Student: Which surface of the target does this binder cover?

Tutor: The target is a thioredoxin-dependent peroxiredoxin from Pseudomonadota, and the 88-residue helical minibinder covers two patches of it: a loop leading into a helix, and a pair of strands with the turn that joins them. Nothing here has been made or measured, so all structures and binding effects are predictions.

Student: Here is the target: MSIQIGDIAPIFQILLDDGKRITSDFYKNNKNIILYFYPKDNTPGCTMEAENFRDAYEEISSLDTIVIGVSRDSMKSHMNFKKKYQLPFNLIADIESDVVQKYNVLIEKSMFNKTYMGIDRSTFLIDKAGIVRKIWRNVKVTNHVSSVIEEIKQLKL

And the starting binder: LNVAKLTDAELRAAINRDRDEFIENYDLGDVPDLNALISYLEGFIRQIEAAGLDHTQAYRRAQEVLASFRRARARARAEEARRHHHHQ

Folding the sequences together gives this model.
């Protein structure tokens, strides 16, 4: 039921800056994908995570790898977030929770004894064959991006 | 959580943990987020009161956190009003 290492990564759509829609299959046989999930644009943790991926993006690109971020914010919010922090990678506006459900990252959370469904900060490393090679759940932002890069190198993707 | 089963220190820690989680992952300038948070915390305070714990340090801490988020909401509402006025 839950997505696991070795599974075929569920296909998702990406709306590019020029308005064209592609699917994740576009990158098969060409790029690895770091698909990361975060709760909300413009918050301290989510901004630091995005900035850390941005600052490492040249190294990530040199490993034939792209970054794609996912949250349930609108595309308008994403475009403002990308512009404000100069993010060089695409963000998916998963307003209908389709991608977050397919990747099992929409979980029951509790705050002040009130339960709600929220995004578990997570990262999936998907190889060029479209296979999930590593999963990070309940991610703490500190040192996360460097850990992802180290894993790509160790797996020799 | 059953608030009646926690020590005062455990209850304070739970309040601080949830406050810190919100600050890290939610926008303190976003009125809908603050409305939801304040509603959740108001409900939690009522649970503490119902348990007879309204004299504890945890209760005082919860009231402090609530006041802080209400001030943040007032600032966010004032900033929204200035933005609308500026664009008119």
């Amino acid at each position: 039921m839950s997505i696991q290492i070795g599974d075929i990564a569920p296909i998702f759509q990406i709306l590019l800056d020029d308005g064209k829609r592609i699917t994740s299959d576009f990158y098969k046989n060409n790029k690895n994908i770091i698909l990361y999930f975060y709760p909300k644009d413009n918050t301290p943790g989510c901004t630091m995570e995005a900035e850390n991926f941005r600052d490492a993006y040249e190294e990530i690109s040199s490993l034939d790898t792209i970054v794609i971020g996912v949250s349930r914010d609108s595309m308008k919010s994403h475009m403002n977030f990308k512009k404000k922090y100069q993010l060089p990678f695409n963000l998916i506006a998963d307003i209908e929770s389709d991608v977050v459900q397919k990747y099992n990252v929409l979980i029951e959370k509790s705050m002040f004894n009130k339960t709600y469904m929220g995004i578990d900060r997570s990262t999936f490393l998907i190889d060029k064959a479209g296979i999930v090679r590593k999963i990070w759940r309940n991610v703490k932002v500190t040192n996360h991006v460097s850990s992802v890069i180290e894993e790509i190198k160790q797996l020799k993707l | 959580l059953n608030v009646a089963k926690l020590t005062d220190a455990e209850l304070r820690a739970a309040i601080n943990r949830d406050r810190d989680e919100f600050i890290e992952n939610y926008d303190l300038g976003d009125v809908p987020d603050l409305n939801a948070l304040i509603s959740y915390l108001e409900g939690f305070i009522r649970q503490i009161e119902a348990a007879g714990l309204d004299h504890t340090q945890a209760y005082r801490r919860a009231q402090e956190v609530l006041a802080s988020f209400r001030r943040a909401r007032a600032r966010a509402r004032a900033e929204e009003a200035r933005r609308h006025h500026h664009h008119q």

Each round alters the working design, the best so far. The first replacement is E21Y, in helix 1, where the binder's Glu21 rests against the target's Met111. Tighter or looser binding?

Tutor: Much looser, by prediction. No reliable bound arrangement emerges, so contacts cannot explain it, though the ring may be too bulky here. Glu21 stays.

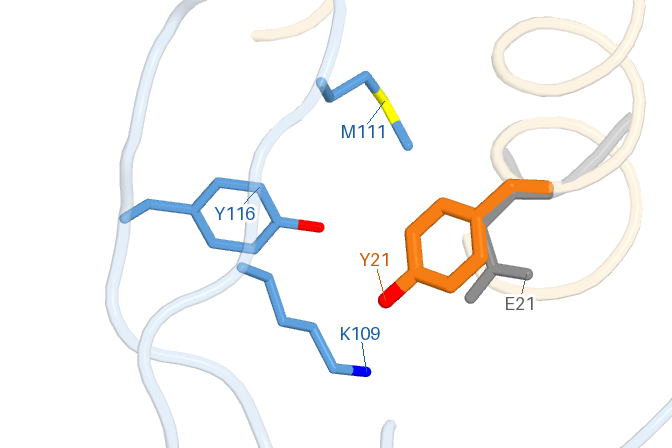
E21Y laid onto the earlier pose near target Lys109, Met111 and Tyr116, with the old side chain gray, the new one orange and target residues blue. The close-ups each come from a single predicted structure, whose polar contacts are dashed; a bond that most other predictions lack is treated as absent in the text.

Student: In helix 2, the binder's Tyr40 lies against the target's Phe112 and Lys114. Any binding penalty from Y40F?

Tutor: None predicted, and no bonus either, so Tyr40 stays. Phenylalanine keeps both contacts and adds target Tyr116, while binder Glu24 stops packing against target Gly45. The hydroxyl seems dispensable.

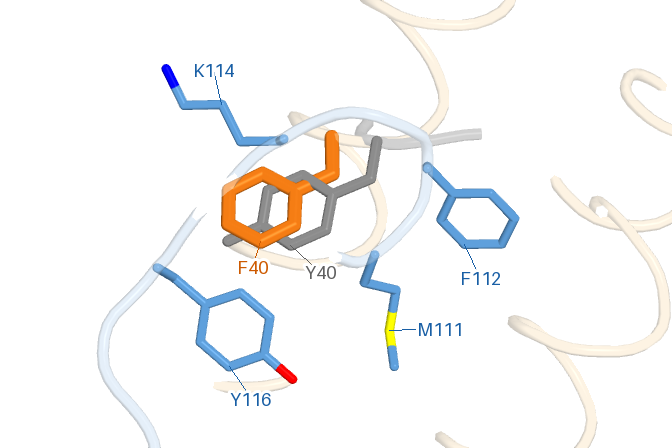
Y40F with target Met111, Phe112, Lys114 and Tyr116.

Student: The binder's Asp18, in helix 1, touches target Met111 and Phe112 and hydrogen-bonds to the latter's backbone. Is D18M enhancing, neutral or detrimental for affinity?

Tutor: Strongly detrimental in the prediction, with no dependable pose. Methionine cannot reproduce that hydrogen bond, which probably helps position the target's turn. Asp18 remains.

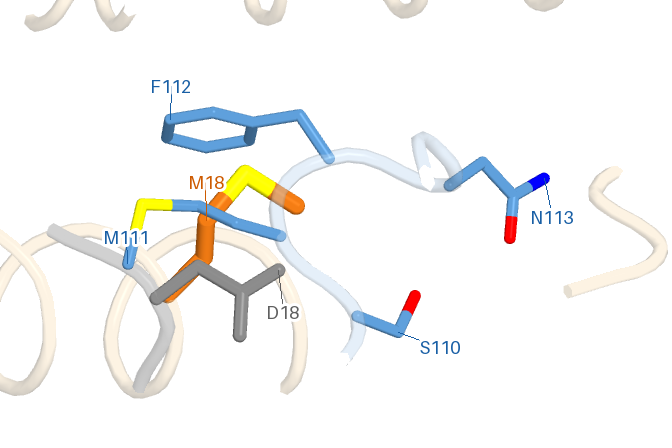
D18M laid onto the earlier pose beside target Ser110, Met111, Phe112 and Asn113.

Student: Back to the binder's Tyr40, against target Phe112 and Lys114. Tighter or looser after Y40Q?

Tutor: Predicted looser, so it is dropped. Glutamine keeps the Lys114 contact but loses Phe112. Taken with Y40F, this suggests that the flat ring is the useful part.

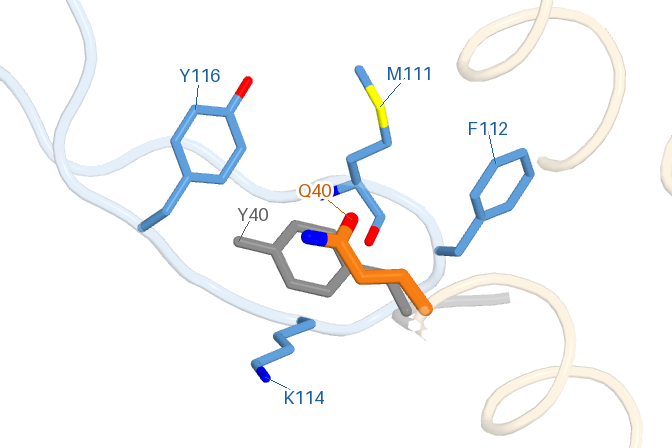
Y40Q with target Met111, Phe112, Lys114 and Tyr116.

Student: The binder's Phe44, in helix 2, presses against target Phe112 and Asn113. Any penalty from F44S?

Tutor: Yes, a large predicted penalty, and the binder's placement becomes uncertain. Small, polar serine presumably leaves the target's hydrophobic ring poorly covered. Phe44 is retained.

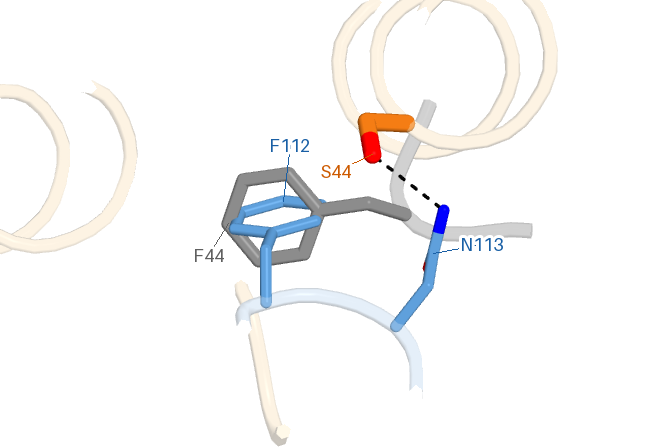
F44S beside target Phe112 and Asn113.

Student: This round pairs R19I and N25L in helix 1. The binder's Arg19 only grazes target Phe112, while its Asn25 touches target Pro39 and hydrogen-bonds to target Arg121. How would you classify the pair?

Tutor: As modelled, strongly detrimental, so neither is kept. There is no trustworthy pose. Leucine's side chain cannot hydrogen-bond, making N25L the likelier cause, but the two replacements are not separated.

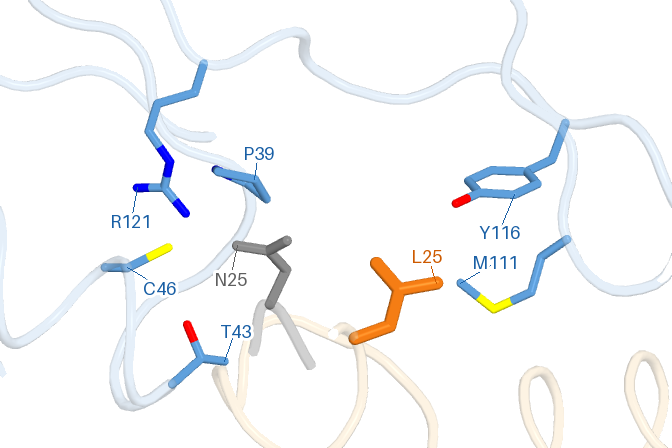
N25L laid onto the earlier pose, with target residues including Pro39, Thr43 and Arg121.

Student: The binder's Ala36, in helix 2, has no consistent contact with the target. Tighter or looser with A36W?

Tutor: Tighter, by prediction, and Trp36 joins the working design. It reaches target Met111 and Tyr116, probably burying hydrophobic surface that alanine is too short to cover. Elsewhere, binder Asp27 meets target Lys40, and target Met111 gains binder Tyr40 as a partner while losing binder Phe22.

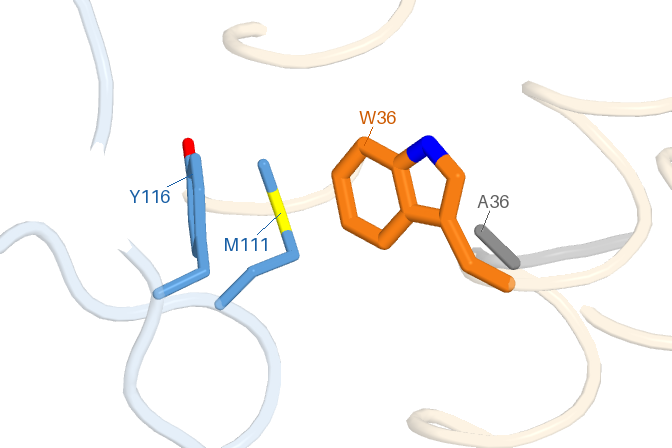
A36W with target Met111 and Tyr116.

Student: N25K alone replaces the binder asparagine that touches target Pro39 and bonds to target Arg121. Does binding pay a price?

Tutor: A heavy one is predicted, with no convincing pose. Lysine is longer and would bring positive charge near that arginine. Both replacements tried here suggest a need for a compact hydrogen-bond acceptor, and Asn25 stays.

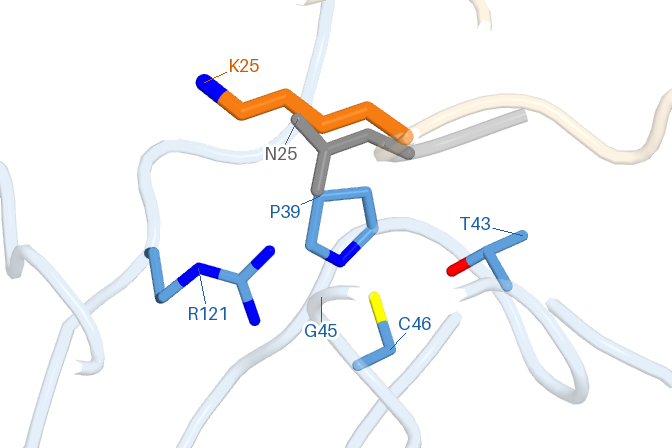
N25K laid onto the earlier pose near target Pro39, Thr43, Gly45, Cys46 and Arg121.

Student: The binder's Leu37, in helix 2, sits against target Met111 and Phe112. Is L37I enhancing, neutral or detrimental?

Tutor: Computed to be strongly detrimental, so Leu37 remains. Isoleucine makes no lasting contact and the binder shifts. Its Leu1 loses a backbone hydrogen bond to target Asn113, and its Asp18 and Glu24 stop packing against target Phe112 and Pro44, respectively. Branching nearer the backbone probably spoils the fit, even at equal size.

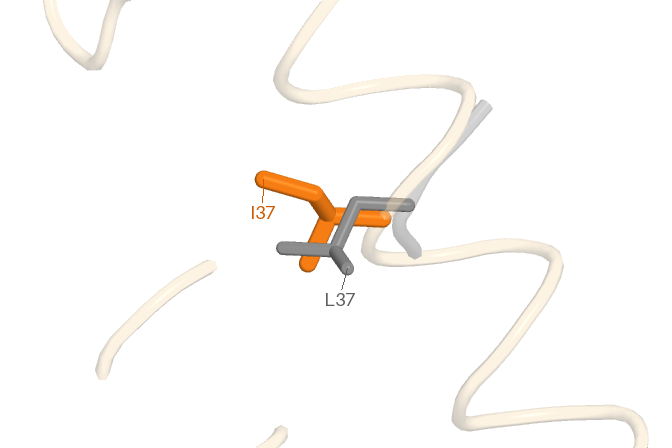
L37I, with the old binder laid onto the new pose.

Student: Next come E24W and D27G together. The binder's Glu24, in helix 1, touches target Pro44 and Gly45, with hydrogen bonds to target Thr43 and Gly45. Its Asp27, in a loop, touches target Lys40. Tighter or looser?

Tutor: Much tighter in the prediction, and both enter the working design. Trp24 keeps the backbone-to-backbone bond with target Gly45 and spreads across target Pro44, Gly45, Met48 and Val141. Gly27 just brushes target Thr43 and Pro44. Binder Tyr26 trades its hydrogen bond to target Tyr116 for contact with target Pro39, while target Met111 regains binder Phe22 and loses binder Leu37. Tryptophan's wider hydrophobic coverage is a plausible cause, but glycine may also ease the loop's bend, so the credit belongs to the pair.

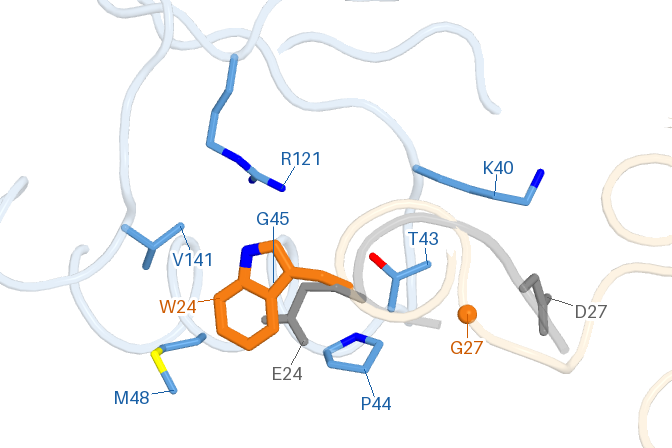
E24W and D27G, with target residues including Lys40, Pro44, Gly45, Met48 and Val141.

Student: The binder's Asp33, in helix 2, forms a salt bridge with target Lys40, and its Gln63, in helix 3, has no regular target partner. Any penalty from D33S with Q63N?

Tutor: No predicted penalty and no bonus, so the working design stands. Ser33 scarcely reaches the lysine, Asn63 still lacks a partner, and binder Tyr26 now touches target Lys40. The salt bridge may be worth little, as is common where water competes for the charges.

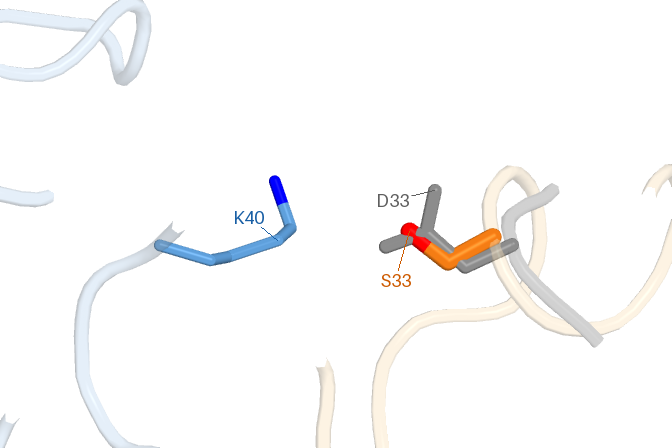
D33S beside target Lys40.

Student: The binder's Leu37 and Phe44 both touch target Phe112, and Phe44 also meets target Asn113. How do you classify L37W with F44W?

Tutor: Strongly detrimental to predicted affinity, and both are discarded. Trp37 touches target Met111 and Phe112, while Trp44 keeps the old partners and adds a hydrogen bond to the Phe112 backbone. Binder Tyr26 gains target Lys40, but binder Glu21 loses target Met111. These contacts hardly explain the drop. Two large rings may crowd the site, though neither can be blamed alone.

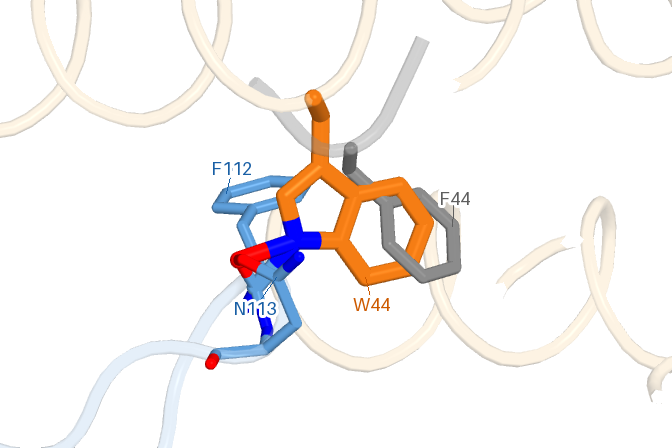
F44W with target Phe112 and Asn113.

Student: And F44I by itself, replacing that same binder ring against target Phe112 and Asn113? Tighter or looser?

Tutor: Far looser, as computed, so Phe44 stays. Isoleucine holds only Phe112. Binder Leu1, Tyr26 and Leu37 pick up packing against target Asn113, Lys40 and Met111, respectively, without making up the loss. Hydrophobicity alone seems insufficient, and the phenyl ring's shape probably matters.

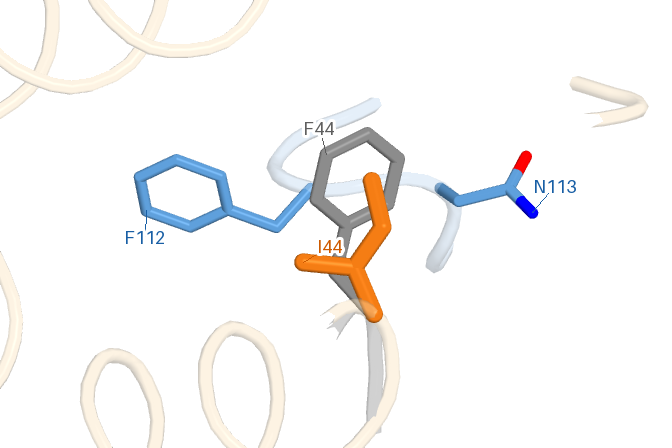
F44I beside target Phe112 and Asn113.

Student: The binder's Ala14, in helix 1, has no stable contact. Its Tyr40 now touches target Met111, Lys114 and Tyr116 and bonds to the backbone of target Thr115. Any cost from A14Y with Y40H?

Tutor: None is predicted, nor any gain, so neither is adopted. Tyr14 hydrogen-bonds to the target backbone at Asn113, and His40 does so at Met111 while still touching Lys114 and Tyr116. Binder Leu37 regains target Met111. Another flat ring apparently serves at position 40, although the two effects could be cancelling.

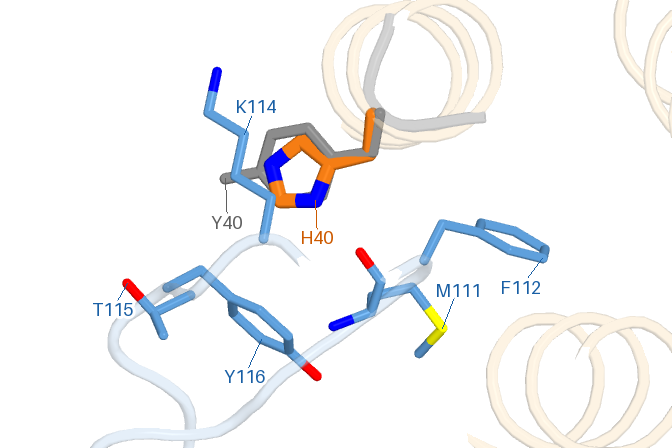
Y40H with target Met111, Phe112, Lys114, Thr115 and Tyr116.

Student: The binder's Leu41, in helix 2, also leans on target Phe112. Is L41F enhancing, neutral or detrimental?

Tutor: Strongly detrimental, by prediction, and Leu41 remains. Phe41 finds no consistent contact. Binder Leu37 exchanges target Phe112 for Met111, and binder Glu21 and Tyr40 lose target Met111 and Tyr116, respectively, though binder Tyr26 gains target Lys40. The ring probably cannot fit leucine's space and disturbs its neighbours.

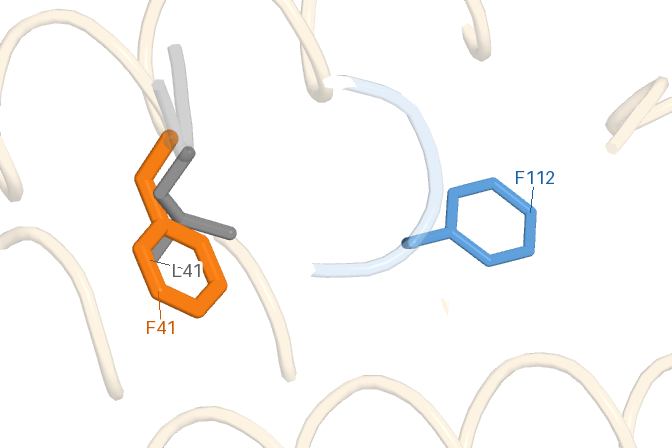
L41F beside target Phe112.

Student: In helix 1, the binder's Asp18 touches target Phe112 and bonds to its backbone, while binder Ile23 skims target Pro44. Tighter or looser after D18W with I23L?

Tutor: Looser in the prediction, so neither carries forward. Trp18 lies against target Met111, Phe112 and Asn113 but lacks the hydrogen bond, and Leu23 remains marginal. Extra packing seems a poor substitute for that bond, consistent with D18M, though I23L may contribute.

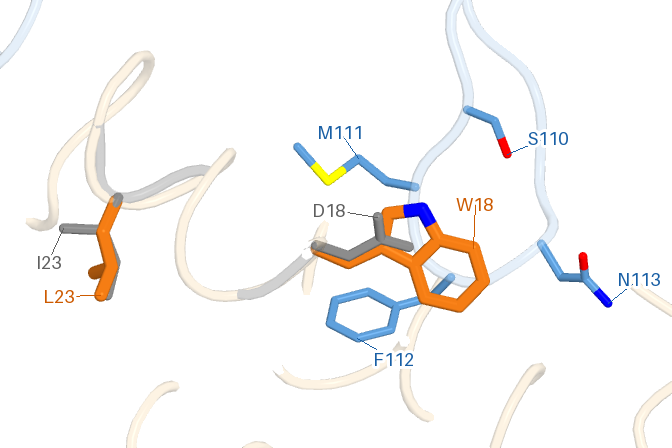
D18W and I23L, with target Ser110, Met111, Phe112 and Asn113.

Student: D18R replaces that same hydrogen-bonding aspartate, together with Y26F in helix 1, where the binder's Tyr26 touches target Pro39. Any penalty?

Tutor: Yes, a predicted penalty, and the pair is dropped. Arg18 touches target Met111 and Phe112 without the bond, and Phe26 contacts target Tyr116 instead of Pro39. Target Met111 gains binder Leu37 but loses binder Phe22, and binder Tyr40 loses target Tyr116. The missing bond is again a plausible cause, but the share due to Y26F is unknown.

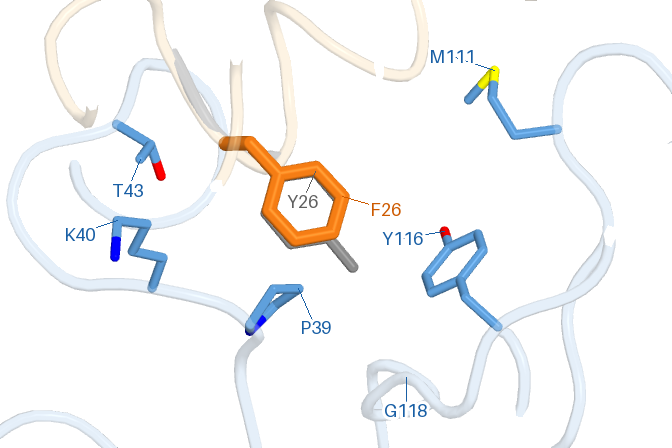
Y26F, with target residues including Pro39, Lys40, Met111 and Tyr116.

Student: Which design ranks highest overall?

Tutor: The one carrying A36W, E24W and D27G, which is predicted to bind far better than the start. Its sequence is: LNVAKLTDAELRAAINRDRDEFIWNYGLGDVPDLNWLISYLEGFIRQIEAAGLDHTQAYRRAQEVLASFRRARARARAEEARRHHHHQ

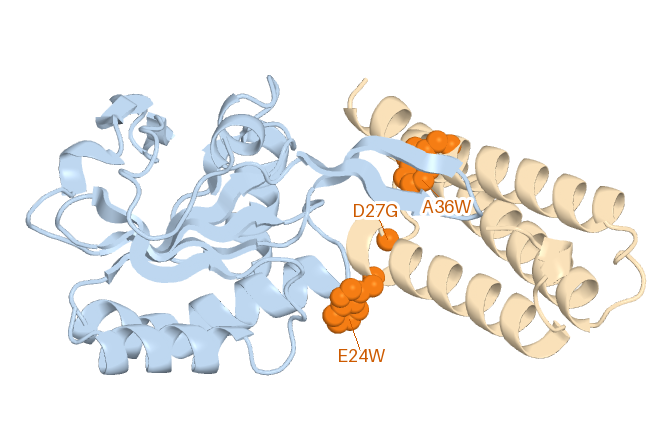
The whole final complex, with the target pale blue, the binder pale orange and the changes E24W, D27G and A36W as orange spheres.

Student: So what does this target want from a binder?

Tutor: The predictions favor a closely fitted hydrophobic cradle for the target's Phe112, built from the binder's Leu37, Leu41 and Phe44. They also favor short polar side chains at two binder positions: Asp18, bonded to the backbone of target Phe112, and Asn25, bonded to target Arg121. Beside target Met111, binder Glu21 is preferred to tyrosine.

Around that core, they favor broad rings where there is hydrophobic surface to reach: binder Trp36 over target Met111 and Tyr116, and binder Trp24, accompanied by Gly27, over target Pro44, Met48 and Val141. Binder position 40 appears to need a flat ring, with some freedom about which, and the salt bridge from binder Asp33 looks optional.

They argue against changing the size or branching of the cradle's side chains, placing positive charge near target Arg121, and trading the hydrogen bonds of binder Asp18 and Asn25 for bulk, even when the bulkier residue touches more of the target.